# Mutating a minibinder against a CdiI immunity protein

The target was a CdiI immunity protein domain-containing protein from Gammaproteobacteria.

Target sequence: MKKRNGRLNGVMYALFHLRNLEDARANQYMYNIYDLFTQEFDATTQNETITTIELALESGNINQFCTLPGLPGSDEFKTEYLKIVLSHLKGAIA

Starting binder sequence: MSEEERRRAARLIIEYFREFLKELEEANNLEEALELVEEFRELLKWVYVVSGSLHPTNHPDFPEFRRELMELWEEALEFLRRFLENQ

The predicted pose of the binder on its target:
Amino acid sequence: MKKRNGRLNGVMYALFHLRNLEDARANQYMYNIYDLFTQEFDATTQNETITTIELALESGNINQFCTLPGLPGSDEFKTEYLKIVLSHLKGAIA
Amino acid sequence: MSEEERRRAARLIIEYFREFLKELEEANNLEEALELVEEFRELLKWVYVVSGSLHPTNHPDFPEFRRELMELWEEALEFLRRFLENQ
């Protein structure tokens, strides 16, 4: 079976739009991704997303879970973004 | 990165979805096809929400970008329908 390793493509797509990490903390953005995550994805998808973010942060190789070309941002920026998003998404489904 | 560069980078997503359709055409079985379609659908939802949330809601290219995405999604669904008919 061919395995596509793009689980974080959706979460990471935001990098094309973020000017800085405070954009990721903005109330409207956080509300919209909360609404998406809780209303449009089932528990399996939610858990796989969270698990993959955790694995990406643990491994230190975030790009192995994203296949989008040309993502901007340093590894440090991507790491800090994922920490912000992980905290928010885990809170959403707790 | 300038706003123009960000828009060009974000629109590379259209080409990414076209590659997705090629992978769907190469799927070996229903399980593979369904996984690809679900991945497509998930990414599309993120792209819609993020694009609308952060910057480009009134951007002149957004209606065309959105239309292109929906056309690609309809192509994926049509392929899946035909795949099921050929089982």
């Amino acid at each position: 079976m061919k395995k596509r390793n793009g689980r974080l493509n959706g979460v990471m797509y935001a990098l094309f739009h973020l000017r800085n990490l405070e954009d990721a903390r903005a109330n409207q953005y956080m509300y919209n991704i909360y609404d998406l995550f809780t209303q449009e994805f089932d528990a399996t998808t939610q858990n796989e997303t969270i698990t993959t973010i955790e694995l990406a942060l643990e491994s230190g190789n975030i790009n192995q879970f994203c296949t989008l070309p040309g993502l901007p941002g340093s590894d440090e920026f991507k790491t800090e973004y994922l920490k912000i998003v992980l905290s928010h998404l885990k809170g959403a489904i707790a | 990165m300038s706003e123009e560069e960000r828009r060009r980078a974000a629109r590379l997503i259209i080409e990414y979805f076209r590659e997705f359709l090629k992978e769907l055409e190469e799927a070996n079985n229903l399980e593979e096809a369904l996984e690809l379609v679900e991945e497509f659908r998930e990414l599309l939802k993120w792209v819609y929400v993020v694009s609308g949330s952060l910057h480009p809601t009134n951007h002149p290219d957004f209606p065309e970008f959105r239309r292109e995405l929906m056309e690609l999604w309809e192509e994926a669904l049509e392929f899946l329908r035909r795949f099921l008919e050929n089982q």

All structures and effects on binding were computational predictions, and none was measured.

## Trial 1: A10S and E23D

Variant A10S/E23D was predicted to be affinity-preserving. On the binder's first helix, position 10 made no persistent contact as either alanine or serine. Farther along, aspartate kept the salt bridge that E23 had made with target R4, so that pairing apparently tolerated a shorter acid. With nothing gained, the starting design remained the parent.

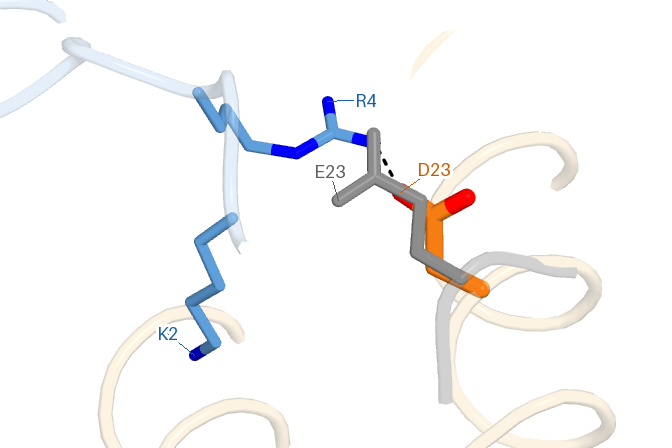
E23D beside target K2 and R4, with the old side chain gray, the new one orange and target residues blue. The close-ups each come from a single predicted structure, whose polar contacts are dashed; the text follows the consensus of the predictions, so the two can differ.

## Trial 2: E26S and E35R

Scoring of E26S/E35R against the target placed its predicted binding level with the parent's. Neither position 26 on the first helix nor position 35 on the second engaged the target consistently, before or after. Binder E39 lost its packing against target R4 at no evident cost. Neither mutation was kept.

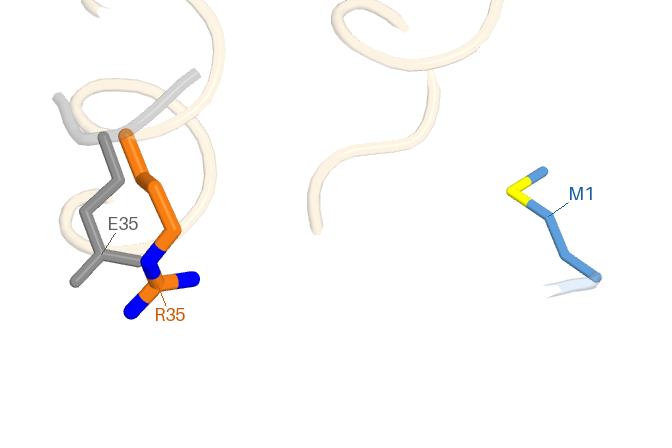
E35R shown with target M1.

## Trial 3: W46F and H55G

Following W46F/H55G, the target was expected to be bound less well than by the parent. Binder W46, on the second helix, had lain against target G10, V11, I33, L36 and F41, and the smaller phenylalanine no longer reached V11. In the following loop, glycine gave up the contact of H55 with target H17, while binder L54 came away from target L18. A less completely filled hydrophobic pocket or a looser loop could have been responsible, and both mutations were dropped.

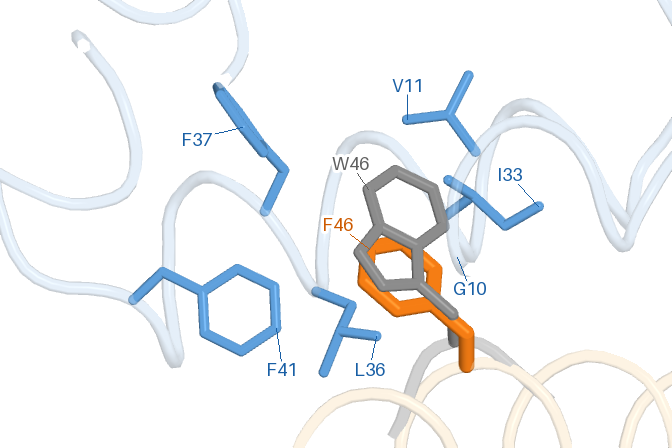
W46F among target G10, V11, I33, L36, F37 and F41.

## Trial 4: E35Q and L54Y

Predicted binding of the target deteriorated after E35Q/L54Y, so the parent stood. Binder position 35 again had no regular partner. L54, at the end of the second helix, had nestled among target A14, H17, L18 and Y29, whereas tyrosine retained only H17 and Y29. I suspect the long, flat ring could not settle where the branched leucine had fitted.

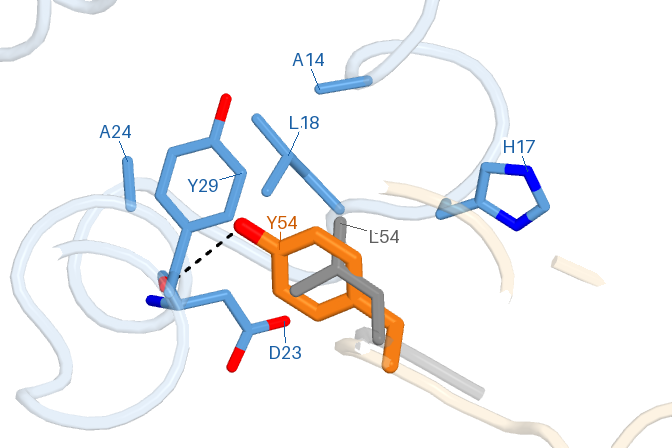
L54Y with target A14, H17, L18, D23, A24 and Y29.

## Trial 5: L12F and E23S

Variant L12F/E23S, scored against the target, showed no real change in predicted affinity and was set aside. On the first helix, L12 had only grazed target P69, while phenylalanine rested against both F16 and P69. Serine 23, however, lost the salt bridge to target R4, and binder Y16, F20 and K45 also shed contacts. Gains and losses may have cancelled, or neither may have mattered much.

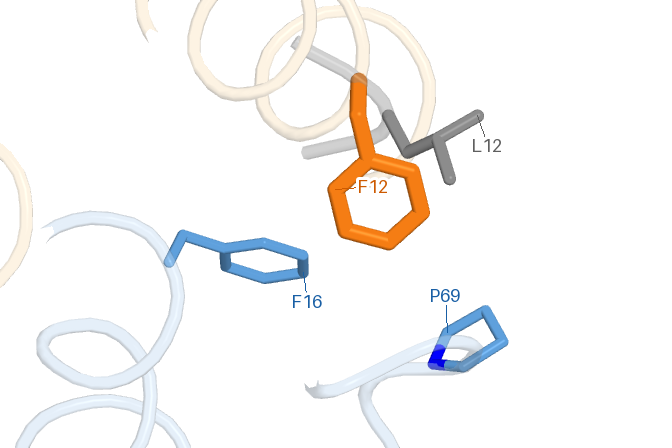
L12F beside target F16 and P69.

## Trial 6: E23Q and F65V

Per the model, E23Q/F65V probably left recognition of the target intact. The neutral glutamine let go of target R4, and valine removed the faint contact between F65, on the binder's third helix, and target Y13. Elsewhere, binder L54 picked up target D23, while binder F20 and K45 lost contacts. The parent stayed, and its salt bridge at position 23 now looked dispensable.

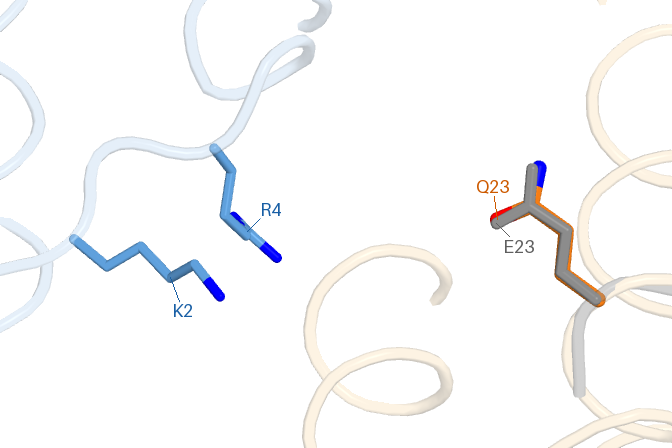
E23Q near target K2 and R4.

## Trial 7: L43G and V49R

Variant L43G/V49R was predicted to be strongly affinity-lowering and was discarded. In the parent's second helix, L43 had leaned on target N9, and V49 on target N32 and L36. The variant could not be placed reliably, so its contacts were unknown. Glycine removes packing and tends to destabilize a helix, while arginine would bring bulk and charge up against target L36. Either could have disrupted the interface.

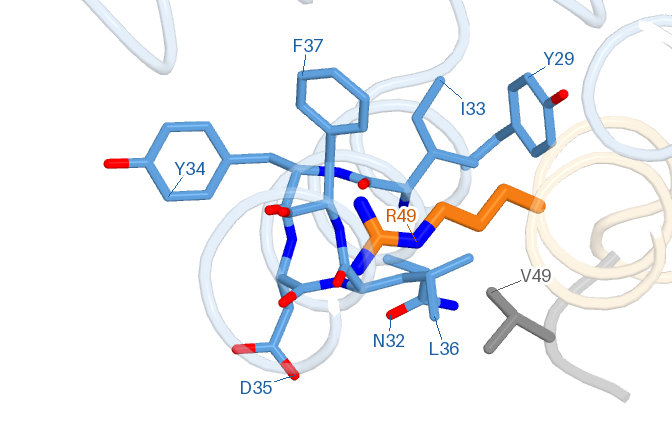
V49R laid onto the parent's pose, with target residues including Y29, N32, I33 and L36.

## Trial 8: L43R and L54F

Scoring of L43R/L54F placed its predicted binding far below the parent's, and it too was discarded. Again there was no trustworthy model of the complex. Arginine replaced the leucine facing target N9, and an aromatic ring replaced the one facing target A14, H17, L18 and Y29. Both severe losses so far involved binder L43, which suggested that it mattered, although it was never mutated alone.

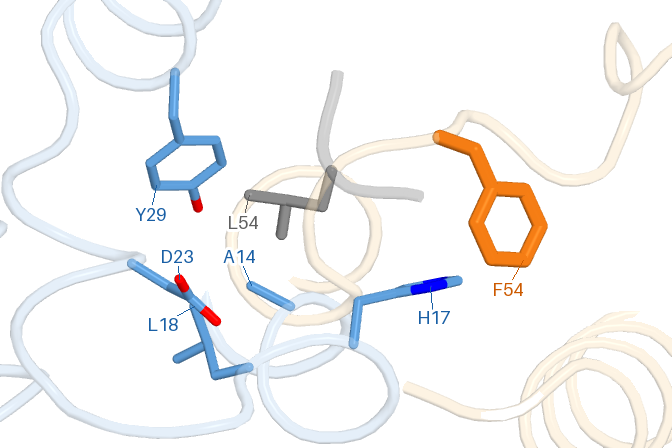
L54F superimposed on the parent's pose, with target A14, H17, L18, D23 and Y29.

## Trial 9: E31R and H55A

Following E31R/H55A, the target was expected to be bound about as well as by the parent, which was retained. Position 31, on the second helix, had no lasting contact with either charge. Alanine 55 only brushed target H17, where the histidine had packed. That ring therefore seemed optional, pointing the loss in trial 3 toward W46F or the flexibility of glycine.

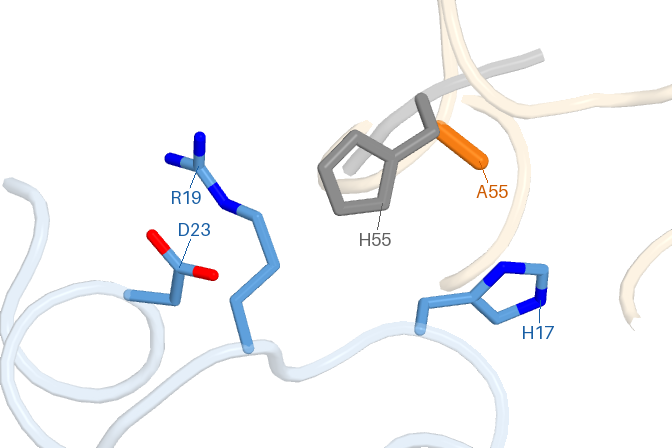
H55A with target H17, R19 and D23.

## Trial 10: Y16L and E35K

Modelled binding of the target deteriorated after Y16L/E35K, and the pair was rejected. Binder Y16, on the first helix, had hydrogen-bonded to target R4, N9 and T67 while lying against T67 and L68. Leucine, with no polar tip, kept just a glancing contact with L68. Lysine 35 found no stable partner, and binder E39 slipped off target R4. Losing the tyrosine's interactions seemed the likelier cause.

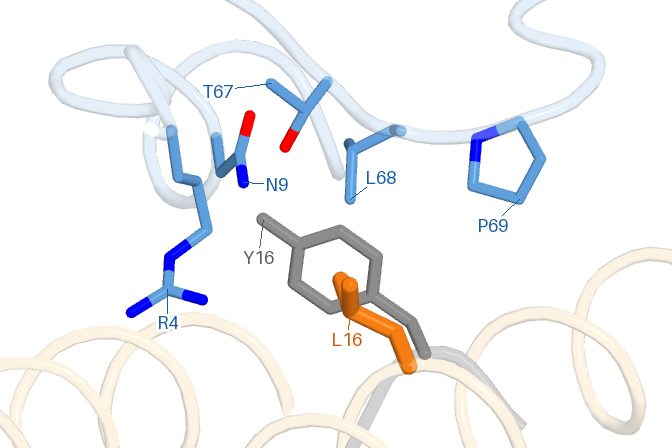
Y16L among target R4, N9, T67, L68 and P69.

## Trial 11: E39D and H55D

Variant E39D/H55D, scored against the target, gave essentially unchanged computed affinity. The shortened acid at position 39, on the second helix, left target R4 and only skimmed K3. Aspartate 55 stayed against target H17 and added a hydrogen bond to it, while binder S51 lost its bond to target Y13. These may have been even trades, and neither mutation was carried forward.

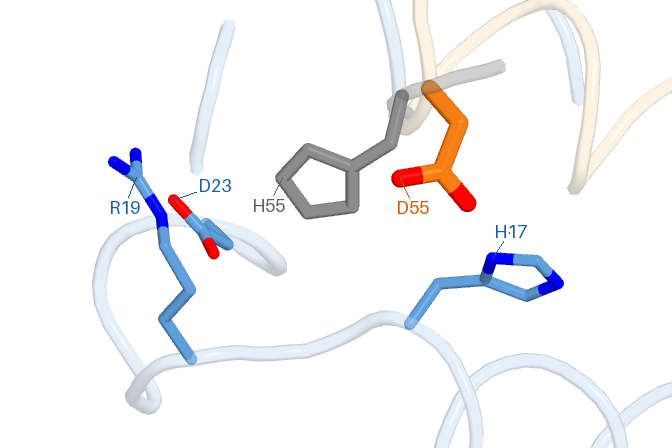
H55D with target H17, R19 and D23.

## Trial 12: A9I and I13M

Per the model, A9I/I13M probably enhanced recognition of the target. The two positions sat a turn apart on the first helix. Isoleucine 9 offered target F16 a larger hydrophobic side chain than alanine had, and the long, flexible methionine 13 kept target Y13 while also reaching L68. Fuller nonpolar packing plausibly outweighed the lost hydrogen bond from binder K45 to the backbone of target E40, though neither mutation could be credited alone. This variant became the parent.

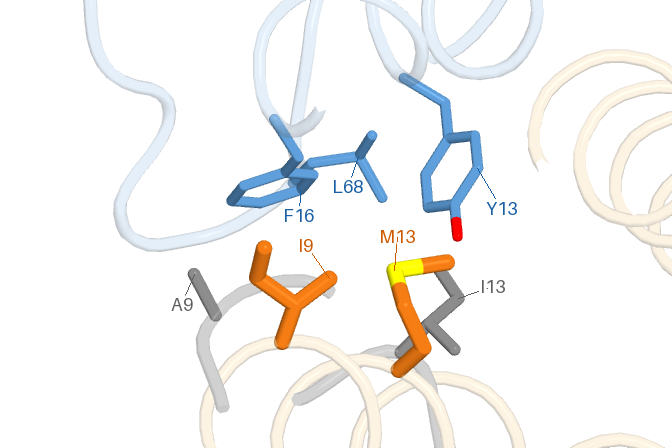
I13M and A9I with target Y13, F16 and L68.

## Trial 13: K45T and L54M

Variant K45T/L54M was predicted to be affinity-lowering relative to the new parent and was not kept. Threonine 45, on the second helix, still touched target L36, E40 and F41 but could not form lysine's salt bridge to E40. Methionine 54 held target H17 and Y29, as leucine had in this parent, and added D23. Meanwhile, binder V50 and S53 lost their packing against target Y29. The cost might have come from that loosening, the missing charge, or threonine's poor fit to a helix.

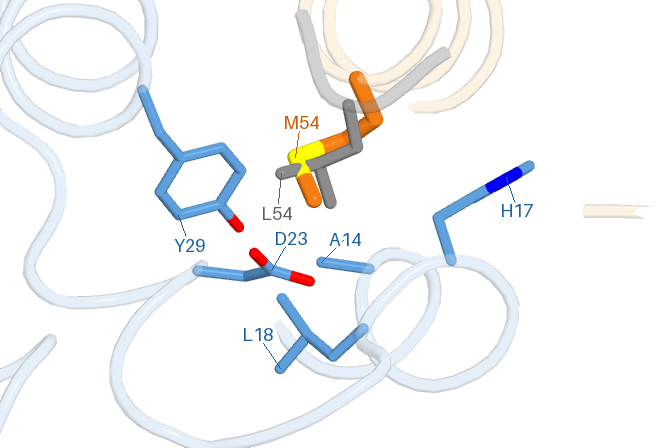
L54M among target A14, H17, L18, D23 and Y29.

## Trial 14: L12Q and Y16S

Scoring of L12Q/Y16S put its predicted binding far below the parent's. In this parent, L12 had rested on target F16 and P69, and glutamine kept only P69. Binder Y16 had hydrogen-bonded to target N9 and T67 and lain along the loop from T67 to P69, whereas serine scarcely reached P69. Small, scattered gains elsewhere did not compensate. Together the mutations probably stripped the first helix of much of its grip, and both were dropped.

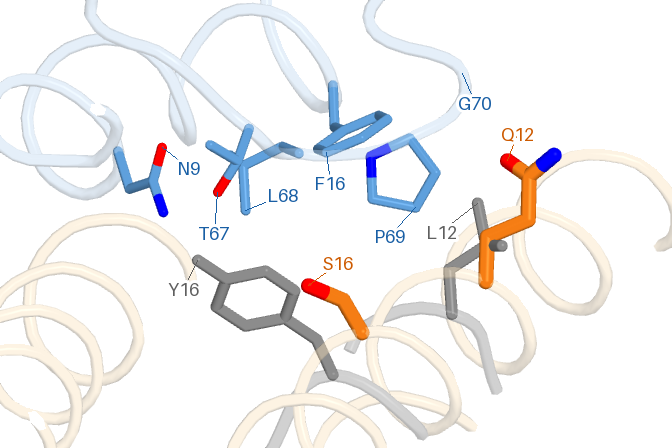
Y16S and L12Q with target N9, F16, T67, L68, P69 and G70.

## Trial 15: K45L and D61H

Following K45L/D61H, the target was expected to be bound about as well as before, so the parent stayed. Leucine 45 preserved the packing against target L36, E40 and F41 without the salt bridge, and binder R41 gained a hydrogen bond to the backbone of target E40. Position 61, on the third helix, remained unengaged. The charge at position 45 thus appeared replaceable, making its loss alone a weak explanation for trial 13.

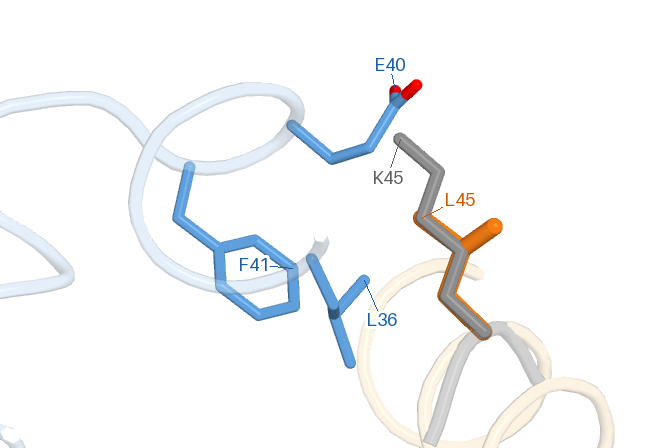
K45L beside target L36, E40 and F41.

## Trial 16: Y16K and E42S

Predicted binding of the target remained comparable after Y16K/E42S, and the pair was not adopted. Lysine 16 gave up target N9, L68 and P69 but lay against T67 and hydrogen-bonded to it, including its backbone. Unlike leucine or serine, it combined reach with a polar tip, which may explain why it was tolerated. On the second helix, serine 42 kept target F41 but lost the salt bridge to R7, and binder K45 came off target L36.

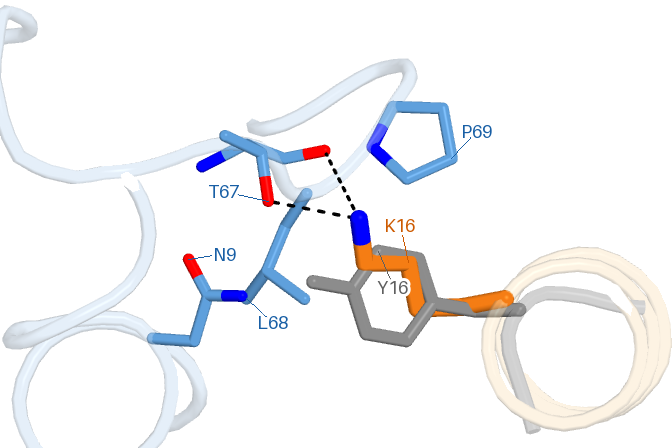
Y16K with target N9, T67, L68 and P69.

## Trial 17: Y16K and S51L

Variant Y16K/S51L, scored against the target, showed a gain in predicted affinity and became the parent. Lysine 16 again bonded to target T67, this time also retaining L68. On the second helix, leucine 51 traded serine's hydrogen bond to target Y13 for light contact with Y13 and H17. Nearby, binder R41 bonded to the backbone of target E40, V49 reached target I33, and V50 shifted from target Y29 to H17.

Leucine's own contacts hardly explained the gain, though its preference for helices may have helped seat its neighbours. Because this variant also differed from trial 16 in keeping E42, the benefit could not be assigned to S51L alone.

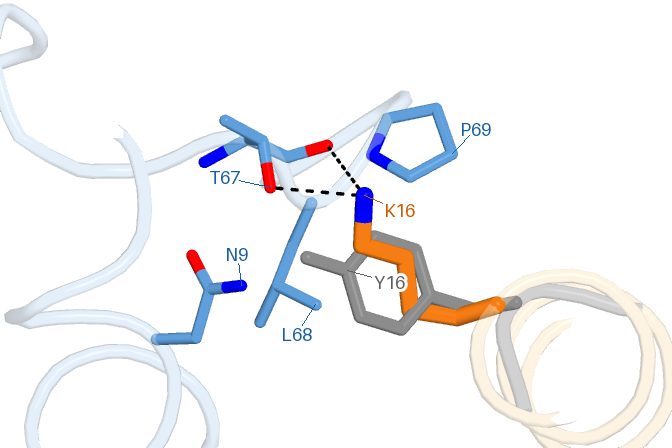
Y16K beside target N9, T67, L68 and P69.

## The final design and what the target favored

The best design came from trial 17 and carried A9I, I13M, Y16K and S51L. It was predicted to bind far better than the starting design, with a confidently modelled interface.

Final binder sequence: MSEEERRRIARLMIEKFREFLKELEEANNLEEALELVEEFRELLKWVYVVLGSLHPTNHPDFPEFRRELMELWEEALEFLRRFLENQ

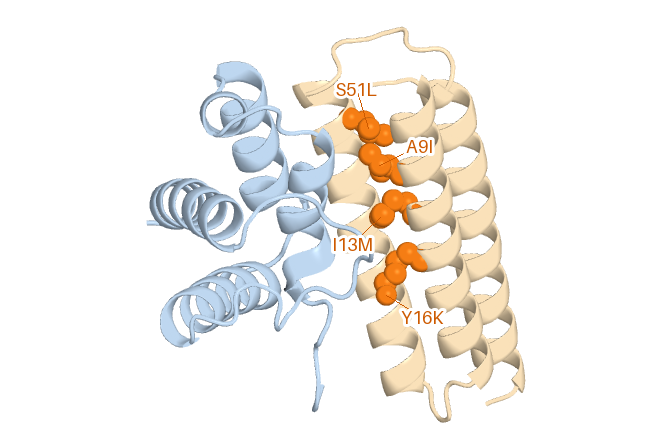
The final complex, with the target pale blue, the binder pale orange and side chains that differ from the start as orange spheres.

The predictions favored a hydrophobic face on the binder's second helix. W46 filled the pocket formed by target G10, V11, I33, L36 and F41, flanked by L43, V47, V49 and V50, with L54 against target H17, L18 and Y29. On the first helix, they favored substantial nonpolar side chains at positions 9, 12 and 13 to cover target F16, Y13 and L68. Position 16 suited a long hydrogen-bond donor, tyrosine or lysine, that could reach target T67, and the best combination paired lysine with leucine at 51.

Salt bridges from binder positions 23, 42 and 45 seemed individually expendable, as did the histidine at 55. The changes to avoid, bearing in mind that each was tried with a second mutation, were shrinking W46, putting an aromatic residue or methionine at 54, placing leucine or serine at 16, and interrupting the hydrophobic face with glycine or arginine at 43 or arginine at 49.